Student: What are the two starting sequences?

Tutor: The target is ferrous iron transport protein A from Actinomycetota, possibly a single domain of it: MGPRHGQGKHSAGRRNSEVVRLGDLKPGTTGTIQRLSCNRRLRRRLMNMGVVAGTPFEIERVAPLGDPVELKLKDFHLTLRNEEAGDIWVEVDDE
The binder is a nanobody, and this is the starting design: QVKLEESGGGLVQAGGSLRLSCAASERLSSSSAVAWFRQAPGAEREFVAVIILSNGNTYYADSVKGRFTISRDNAKVTVYLQMNNLKREDTAVYFCAVQIRYARLRREESYDYWGQGTQVTVSS

Structure prediction before any mutation:
């Protein structure tokens, strides 16, 4: 259609990208951990493995009913129940 | 498979209000994101608003923030866009779109299902 407007391109560089629930993401989605608001036991386990704000992730697989969710973190793979993944807040990569 | 039907468009005077509806042909997964996009004549289609069905969180384009409100019914079949204090620059065809599971919320390329659009015309 008509020429592209630079205004649409400007939104791509915004630092206020939406922070969303890990548990809703489609397979293949990559991003970074923003906040671990999950239960204390899971949060401690993740932090002990080096998973903190800023940690990159990839959604590898989501079971047909949306539970569980499998993700890749740094050097390991992790399987989470949907309720666990739902309280992990992330920022999705721009590309 | 999922079909979306927009309604509620029309002609309205500047300063007026309209409420758009987007009805899905079936109940949407709670992990879905439902958005409104719009396209003015000769322009690229642009993001307007999105609602995340799992938690009700909403996000808006800066140009409509404070004037437009996206919402849903409890059955998660119908999503609404309440448009208040309409301006001539809001004139566009408004499209409803859905990601069944989501990635980028504001990127039209991420949306799997689209409605046919409903015309909103704001006159002076």
């Amino acid at each position: 259609m008509g020429p592209r407007h630079g205004q649409g391109k400007h939104s791509a560089g915004r630092r206020n990208s939406e922070v969303v629930r890990l548990g809703d993401l489609k397979p293949g989605t990559t991003g970074t951990i923003q906040r671990l608001s999950c239960n204390r036991r899971l949060r401690r386990r993740l932090m002990n493995m080096g998973v903190v704000a800023g940690t990159p992730f990839e959604i590898e697989r989501v079971a047909p009913l949306g539970d569980p969710v499998e993700l890749k973190l740094k050097d390991f793979h992790l399987t989470l129940r949907n309720e666990e993944a739902g309280d992990i807040w992330v920022e999705v990569d721009d590309e | 498979q999922v079909k979306l039907e927009e309604s509620g468009g029309g002609l309205v005077q500047a300063g007026g209000s309209l409420r758009l509806s987007c009805a899905a042909s079936e109940r949407l997964s709670s992990s879905s994101a439902v958005a409104w996009f719009r396209q003015a004549p000769g322009a690229e289609r642009e993001f307007v608003a999105v609602i995340i069905l799992s938690n009700g969180n909403t996000y808006y384009a800066d140009s409509v923030k404070g004037r437009f409100t996206i919402s849903r019914d409890n059955a998660k079949v119908t999503v609404y866009l309440q448009m208040n204090n309409l301006k001539r620059e809001d004139t566009a065809v408004y499209f409803c779109a859905v990601q069944i599971r989501y990635a980028r919320l504001r990127r039209e390329e991420s949306y799997d299902y689209w409605g046919q659009g409903t015309q909103v015309t704001v006159s002076s």
Residues are counted straight along each chain shown, not by an antibody numbering scheme.

Student: Where does the binder sit?

Tutor: On a target surface built largely from the stretch Ser17 to Lys26, which includes acidic Glu18 and Asp24 and greasy Val20. Val62 and Trp89 lie on nearby strands, and the acidic run Asp93, Asp94, Glu95 borders the site. In the starting design, CDR1 reaches Asp24 through Ser31. CDR2 uses Ser54 near Arg21 and Asp24, and Tyr59 near Glu18 and Val19. CDR3 supplies the rest, from Arg101 to Arg107. Every structure and binding effect we discuss is computed; none has been measured in a laboratory. Each mutant is compared with the working design, and its replacements are kept only if binding is predicted to improve.

Student: Quick question: does S31T, in CDR1, make the binder bind the target better?

Tutor: No, it is predicted to bind far worse. Ser31 hydrogen-bonds to target Asp24 and rests against it. With Thr31 the model finds no placement it can trust, so there are no new contacts to read. Threonine keeps the hydroxyl, so the added methyl may be what the site tolerates poorly. The working design keeps Ser31.

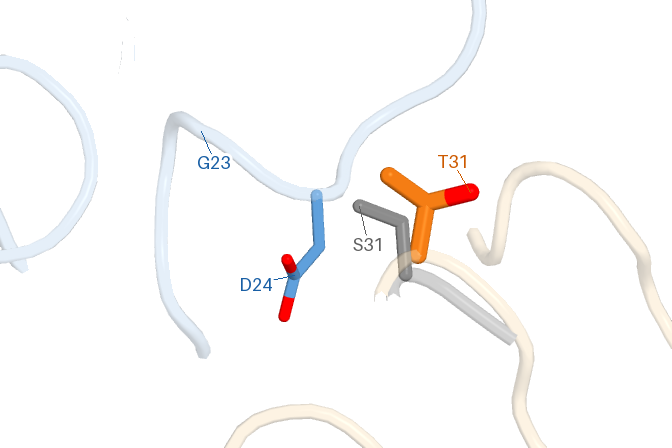
S31T laid onto the earlier design's pose, with the old side chain gray, the new one orange, and target residues Gly23 and Asp24 blue. These views use one predicted model apiece and draw its polar contacts as dashes; the discussion ignores those that don't recur across predictions.

Student: Assess whether Y102G with A103S, neighbours in CDR3, damages binding to the target.

Tutor: It does; binding is predicted to suffer badly. Tyr102 lies against target Val20, Asp24 and Leu25, hydrogen-bonds to Asp24, and shares backbone hydrogen bonds with Asp24 and Lys26. Ala103 touches Lys26. The mutant has no reliable modelled pose. Glycine has no side chain to cover Val20 and Leu25, which probably hurts, but the pair alone can't say which replacement matters more.

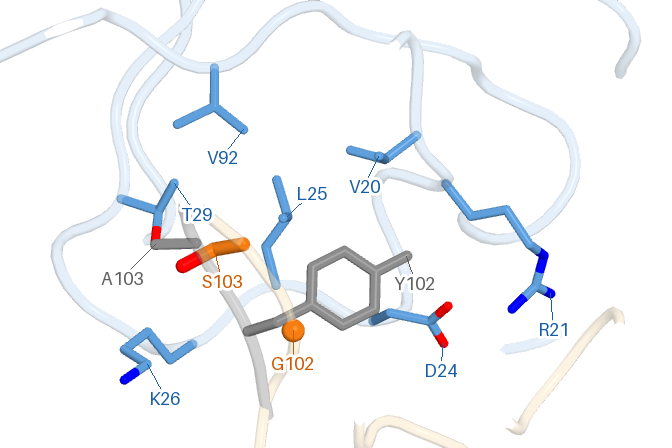
Y102G and A103S laid onto the earlier design's pose, near target residues Val20, Asp24, Leu25 and Lys26.

Student: Consider I52L in CDR2 together with Y102I in CDR3. Do they raise, lower or preserve binding to the target?

Tutor: They are predicted to raise it, so both are carried forward. Ile52 makes only slight contact with target Asp24, while Leu52 rests against Val20. Ile102 gives up tyrosine's side-chain hydrogen bond to Asp24 but keeps the contacts with Val20, Asp24 and Leu25, and the backbone hydrogen bonds too. More greasy surface near Val20 may explain the gain, though the two effects aren't separated.

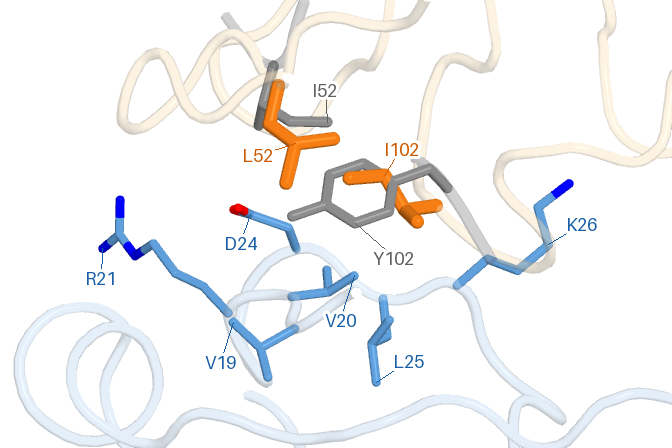
I52L and Y102I beside target residues Val20, Asp24, Leu25 and Lys26.

Student: How does S54Q with N55W, both in CDR2, alter the way the binder recognises the target?

Tutor: Recognition is predicted to worsen. Ser54 touches target Arg21 and hydrogen-bonds to Asp24; Gln54 only grazes both. Asn55 sits against Trp89, and Trp55 keeps that contact while adding Arg21. So the bulkier aromatic gains contact, yet the pair still loses. Glutamine's lost hydrogen bond may contribute, but the share of each replacement is unknown. Neither is kept.

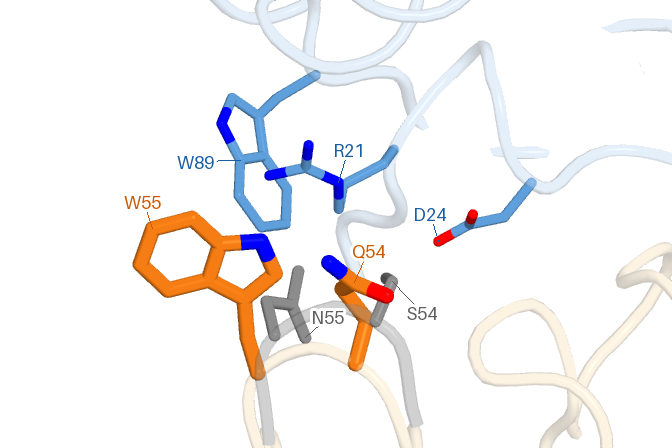
S54Q and N55W near target residues Arg21, Asp24 and Trp89.

Student: Does R104M plus L105G, in CDR3, make the binder bind the target better?

Tutor: No, the prediction is far weaker binding. Arg104 lies along target Val92, Asp93, Asp94 and Glu95 and hydrogen-bonds to the backbone of Asp93. Leu105 covers Glu18 and Val20. No dependable pose emerges for the mutant. Methionine removes a positive charge facing an acidic stretch, and glycine removes a greasy side chain; either loss could hurt, and this pair can't rank them.

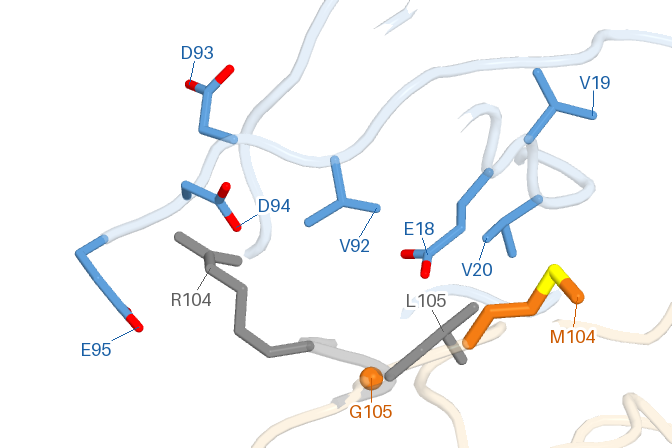
R104M and L105G laid onto the earlier design's pose, near target residues Glu18, Val20, Asp93, Asp94 and Glu95.

Student: Back to CDR1. Assess whether S31H damages binding to the target.

Tutor: It doesn't; binding is predicted to improve, and His31 joins the working design. Like Ser31, it hydrogen-bonds to target Asp24 and sits against it. It also gains a hydrogen bond to the backbone of Gly23. Elsewhere, Ala103 loses its contact with Lys26. The larger polar ring probably helps by reaching both Gly23 and Asp24.

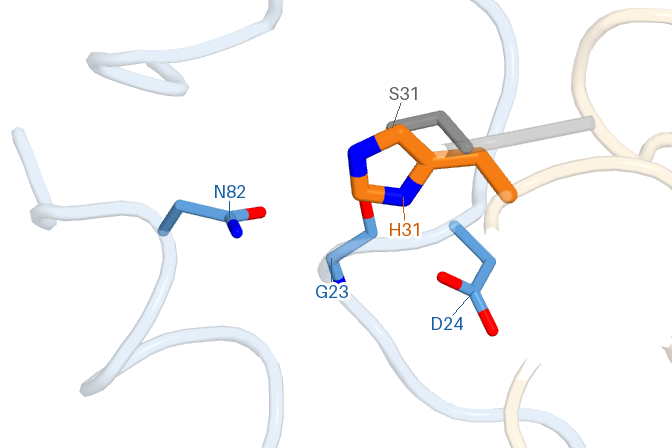
S31H near target residues Gly23, Asp24 and Asn82.

Student: Consider R101Q with R104I, two arginines of CDR3 replaced at once. Is binding raised, lowered or preserved?

Tutor: Lowered, by prediction. Arg101 hydrogen-bonds to the backbone of target Gly23 and Leu25 and lies against Asp24, Leu25, Lys26 and Val62; Gln101 keeps only Lys26. Ile104 still touches Asp93 and Asp94 but loses the hydrogen bond to the backbone of Asp93. Tyr59 picks up contacts with Ser17, which evidently don't compensate. Two positive charges disappear beside an acidic surface, a likely cost, though not one we can divide between them.

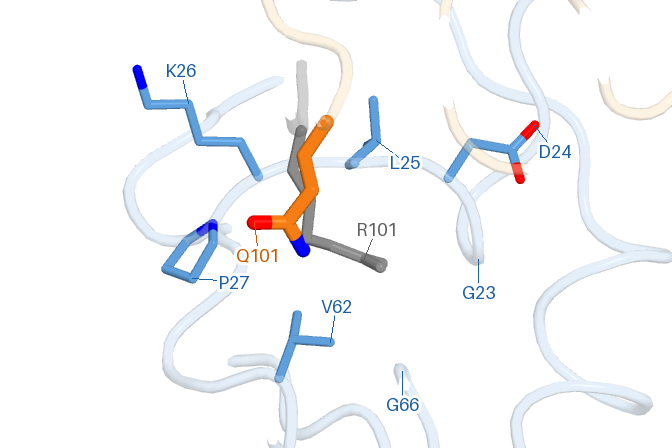
R101Q, with target residues Gly23, Asp24, Leu25, Lys26 and Val62.

Student: How does A103S, this time on its own, alter recognition of the target?

Tutor: Recognition is predicted to be essentially unchanged. Ala103 makes only marginal contact with target Lys26, Thr29 and Val92. Ser103 settles more firmly on Lys26 and Thr29, while Ser54 loses its contact with Arg21. The small gain and small loss may offset each other. This also makes Ala103 a less likely culprit in the earlier pair with Y102G, though the working design has changed since then. Ala103 stays.

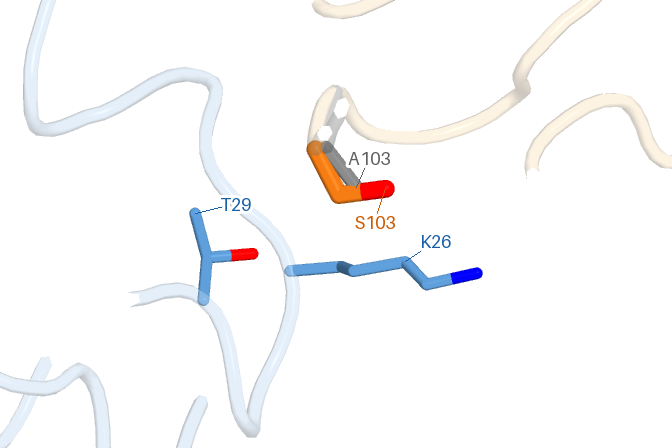
A103S beside target residues Lys26 and Thr29.

Student: Quick one on CDR2: does Y59L give better binding?

Tutor: No, it is predicted to bind worse. Tyr59 rests against target Glu18 and hydrogen-bonds to the backbone of Val19. Leu59 still covers Glu18 but cannot make that hydrogen bond, and an extra contact between Arg104 and Asp93 doesn't rescue the mutant. Losing tyrosine's polar, aromatic character is the likely cost.

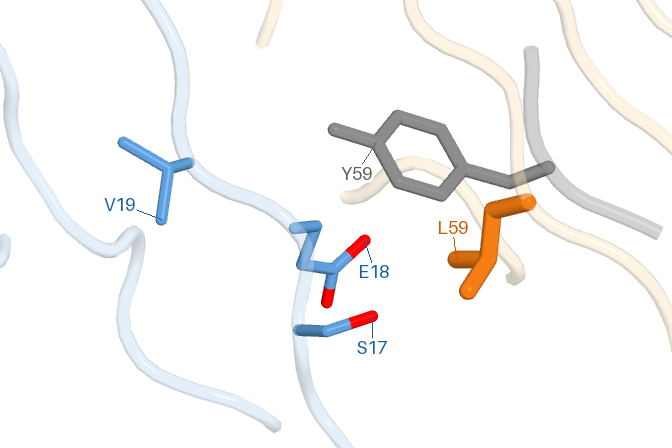
Y59L beside target residues Ser17, Glu18 and Val19.

Student: Assess whether I102G with R104K, both in CDR3, damages binding.

Tutor: It does, and heavily, according to the prediction. Ile102 covers target Val20, Asp24 and Leu25 and holds backbone hydrogen bonds with Asp24 and Lys26. Arg104 hydrogen-bonds to the backbone of Asp93 and touches Asp94 and Glu95. The mutant's pose can't be trusted. Lysine keeps the positive charge, so the loss of the greasy side chain at 102 is the easier suspect, but only a suspect.

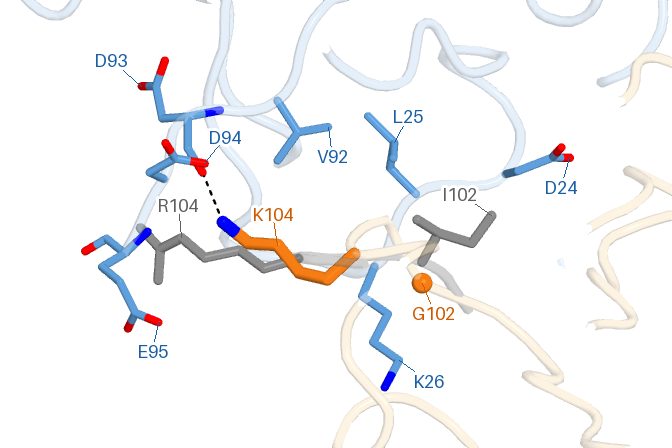
I102G and R104K near target residues Asp24, Leu25, Lys26, Asp93, Asp94 and Glu95.

Student: Consider Y59K combined with R104G. Which way does binding go?

Tutor: Down, by prediction. Lys59 touches target Ser17 and Glu18 but loses the hydrogen bond to the backbone of Val19. Gly104 barely meets Val92 and Asp94, where Arg104 had a hydrogen bond and broader contact. Other parts of CDR3 gain: the backbones of Ile102 and Leu105 hydrogen-bond to Thr29 and Asp94, and Ala103 meets Lys26. Those gains don't offset the damage, plausibly because glycine leaves the acidic stretch without a charged partner.

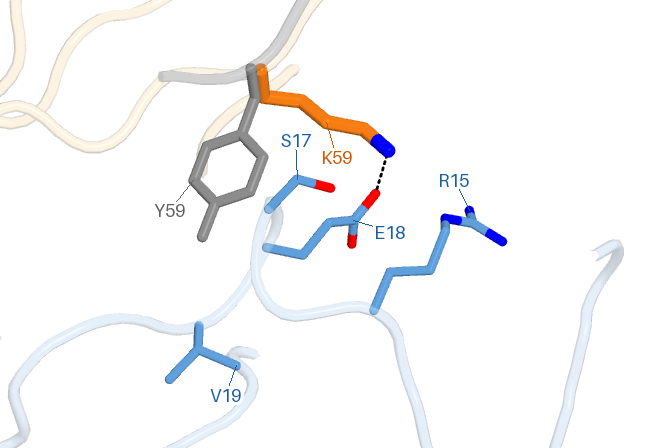
Y59K near target residues Arg15, Ser17, Glu18 and Val19.

Student: How does R104Y, a single replacement, alter recognition?

Tutor: It is predicted to worsen it. Tyr104 lies against target Val92, Asp93, Asp94 and Glu95, which is more contact than Arg104 makes, and Ala103 now reaches Lys26. What goes is the hydrogen bond to the backbone of Asp93, along with the positive charge. Next to three acidic residues, that charge probably matters more than extra surface. Arg104 stays.

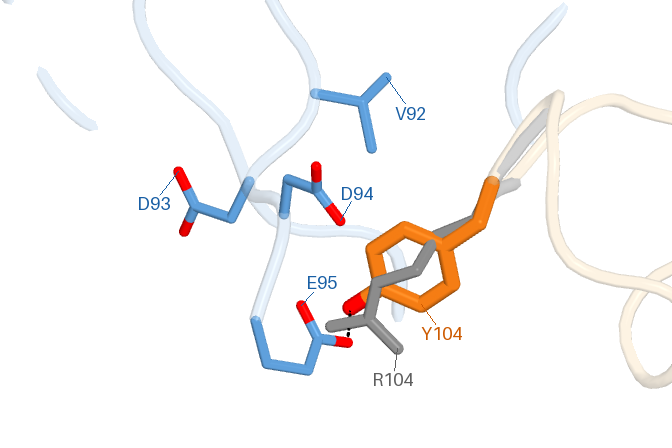
R104Y beside target residues Val92, Asp93, Asp94 and Glu95.

Student: Does S54G, in CDR2, improve binding to the target?

Tutor: No, binding is predicted to stay about the same. Ser54 hydrogen-bonds to target Arg21 and Asp24, and Gly54 makes no lasting contact at all. Meanwhile Arg104 forms a salt bridge with Glu95 but gives up its contact with Asp94. That new salt bridge may offset the loss. Serine is retained, though it looks less essential than its hydrogen bonds suggest.

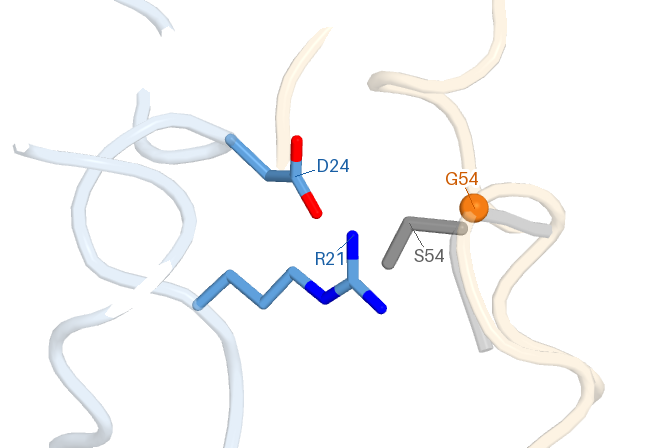
S54G near target residues Arg21 and Asp24.

Student: Assess whether Y59R damages binding. Arginine is charged, and Glu18 is close by.

Tutor: It does; the mutant is predicted to bind worse. Arg59 forms a salt bridge with target Glu18 and even keeps the hydrogen bond to the backbone of Val19. Ala103 and Arg104 also gain contacts, with Lys26 and Asp93. On paper that looks like a better interface, so the contacts don't explain the result. The lost aromatic ring is one possible reason.

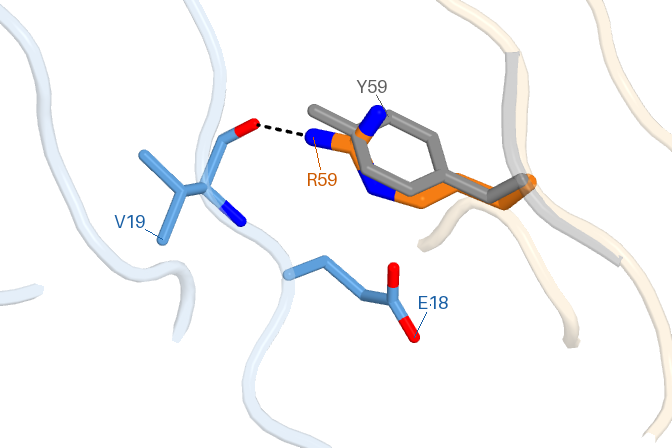
Y59R beside target residues Glu18 and Val19, with the old binder laid onto the new pose.

Student: Consider H31K with Y59T, joining CDR1 and CDR2. Is binding raised, lowered or preserved?

Tutor: Lowered by a large margin, the prediction says. Lys31 keeps the hydrogen bond to the backbone of target Gly23, forms a salt bridge with Asp24 and adds a hydrogen bond to Asn82. Thr59 abandons Glu18 and Val19 for Ser17. Ala103 gains Lys26. Position 31 looks well connected, so the loss of tyrosine's larger aromatic side chain at 59 may weigh more, but the pair leaves that open.

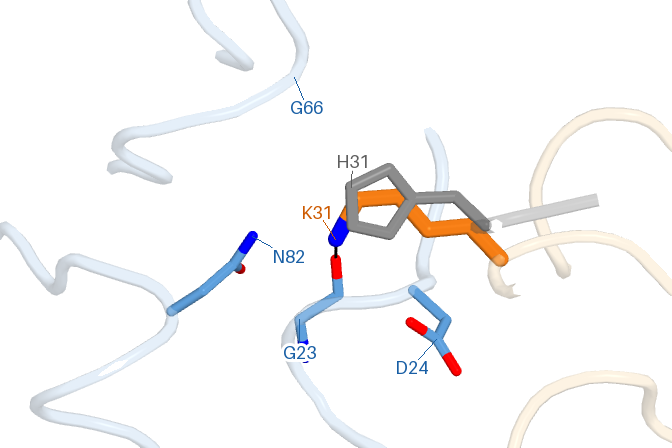
H31K near target residues Gly23, Asp24 and Asn82.

Student: How does R101H with I102L, side by side in CDR3, alter recognition?

Tutor: Recognition is predicted to worsen greatly, with no pose firm enough to interpret. Arg101 had hydrogen bonds to the backbone of target Gly23 and Leu25, and Ile102 covered Val20, Asp24 and Leu25. Leucine is as greasy as isoleucine, so losing arginine's longer, charged side chain is a reasonable suspect, but shape at 102 could matter too.

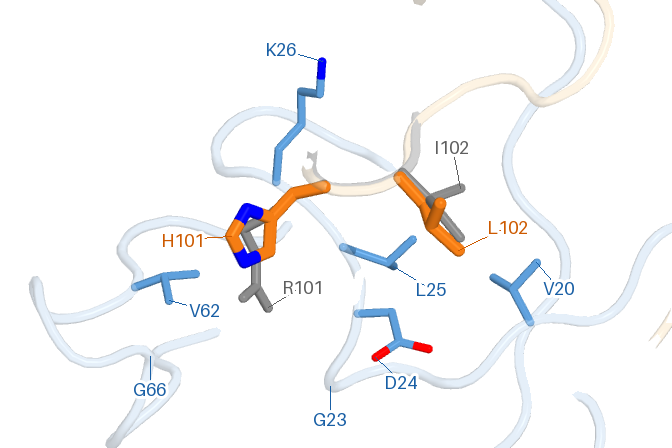
R101H and I102L near target residues Val20, Gly23, Asp24, Leu25, Lys26 and Val62.

Student: Does L52F plus Y59I, both in CDR2, make the binder bind better?

Tutor: No, it is predicted to bind worse. Phe52 still covers target Val20, and Ile59 still covers Glu18 but loses the hydrogen bond to the backbone of Val19. The whole pose shifts: the backbone of Ile102 hydrogen-bonds to Thr29, and Arg104 swaps its hydrogen bond to the backbone of Asp93 for a salt bridge with Glu95. As with Y59L, a purely greasy side chain at 59 seems a likely problem; Phe52 isn't tested alone.

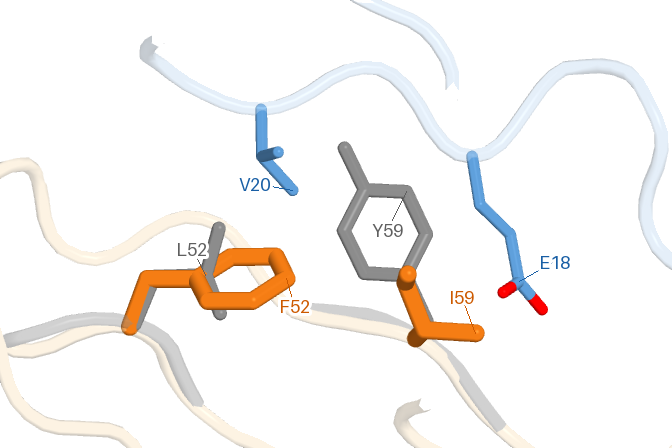
L52F and Y59I near target residues Glu18 and Val20, with the old binder laid onto the new pose.

Student: Assess whether S30D in CDR1 with N55S in CDR2 damages binding.

Tutor: It doesn't; binding is predicted to improve, and both replacements are kept. The contacts offer little explanation. Asp30 grazes target Asp24 just as Ser30 did, Ser55 rests against Trp89 just as Asn55 did, and Ser54 even loses its contact with Arg21. Neither replacement can be given the credit.

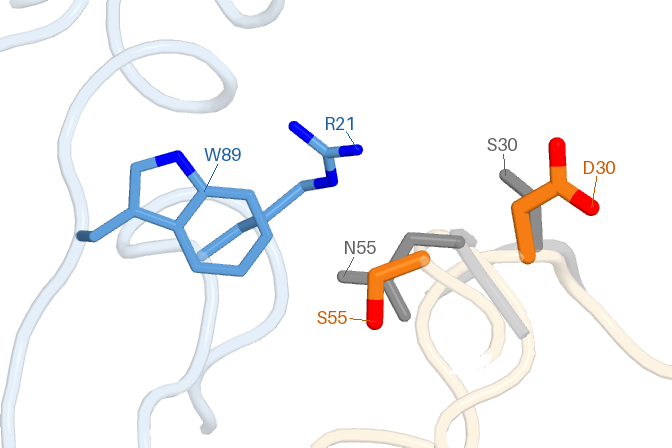
S30D and N55S, with target residues Arg21 and Trp89.

Student: So which design comes out best overall?

Tutor: This last working design, which carries S30D, S31H, I52L, N55S and Y102I. It is predicted to bind far better than the start: QVKLEESGGGLVQAGGSLRLSCAASERLSDHSAVAWFRQAPGAEREFVAVILLSSGNTYYADSVKGRFTISRDNAKVTVYLQMNNLKREDTAVYFCAVQIRIARLRREESYDYWGQGTQVTVSS

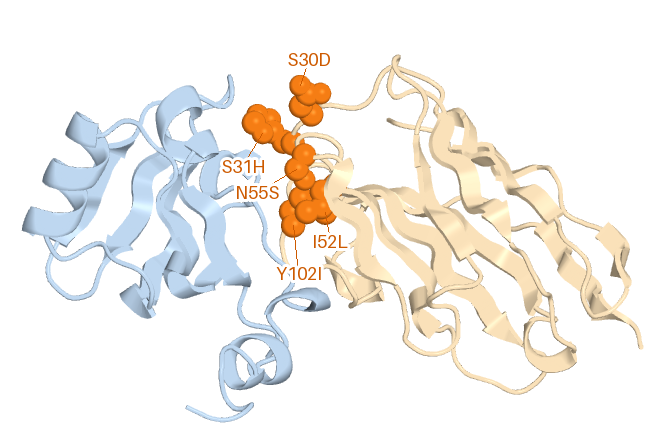
The whole final complex, target pale blue and binder pale orange, with the side chains that differ from the start as orange spheres.

Student: What does this target want from a binder?

Tutor: The predictions favor a polar ring at 31: histidine, meeting target Gly23 and Asp24. Threonine there looks harmful, and lysine appears only in a losing pair. At 59 they favor tyrosine, against Glu18 and Val19. Leucine and arginine each lose alone, and lysine, threonine and isoleucine lose in pairs, so neither grease nor charge by itself seems enough.

Student: And CDR3?

Tutor: Keep arginine at 104, facing the acidic run from Asp93 to Glu95. Tyrosine loses there alone, and every other replacement loses in company. Arginine at 101, reaching Gly23 and Leu25, also looks valuable, though it was only ever changed in pairs. At 102, a greasy isoleucine over Val20 and Leu25 is favored, with the same caution; glycine there is best avoided, since both pairs containing it fare far worse. Leu105 and Arg106 both meet Glu18, but Leu105 was changed only once, in a pair, and Arg106 never, so their importance is less certain.

Student: Where is there freedom?

Tutor: At 103, where alanine and serine look equivalent, and at 54, where glycine matches serine. Leucine at 52, over Val20, and a small serine at 55, against Trp89, both belong to winning pairs, so they are sensible but unproven choices, as is aspartate at 30. The broader lesson is that extra contacts alone don't predict success: R104Y and Y59R both gain some and are still expected to bind worse.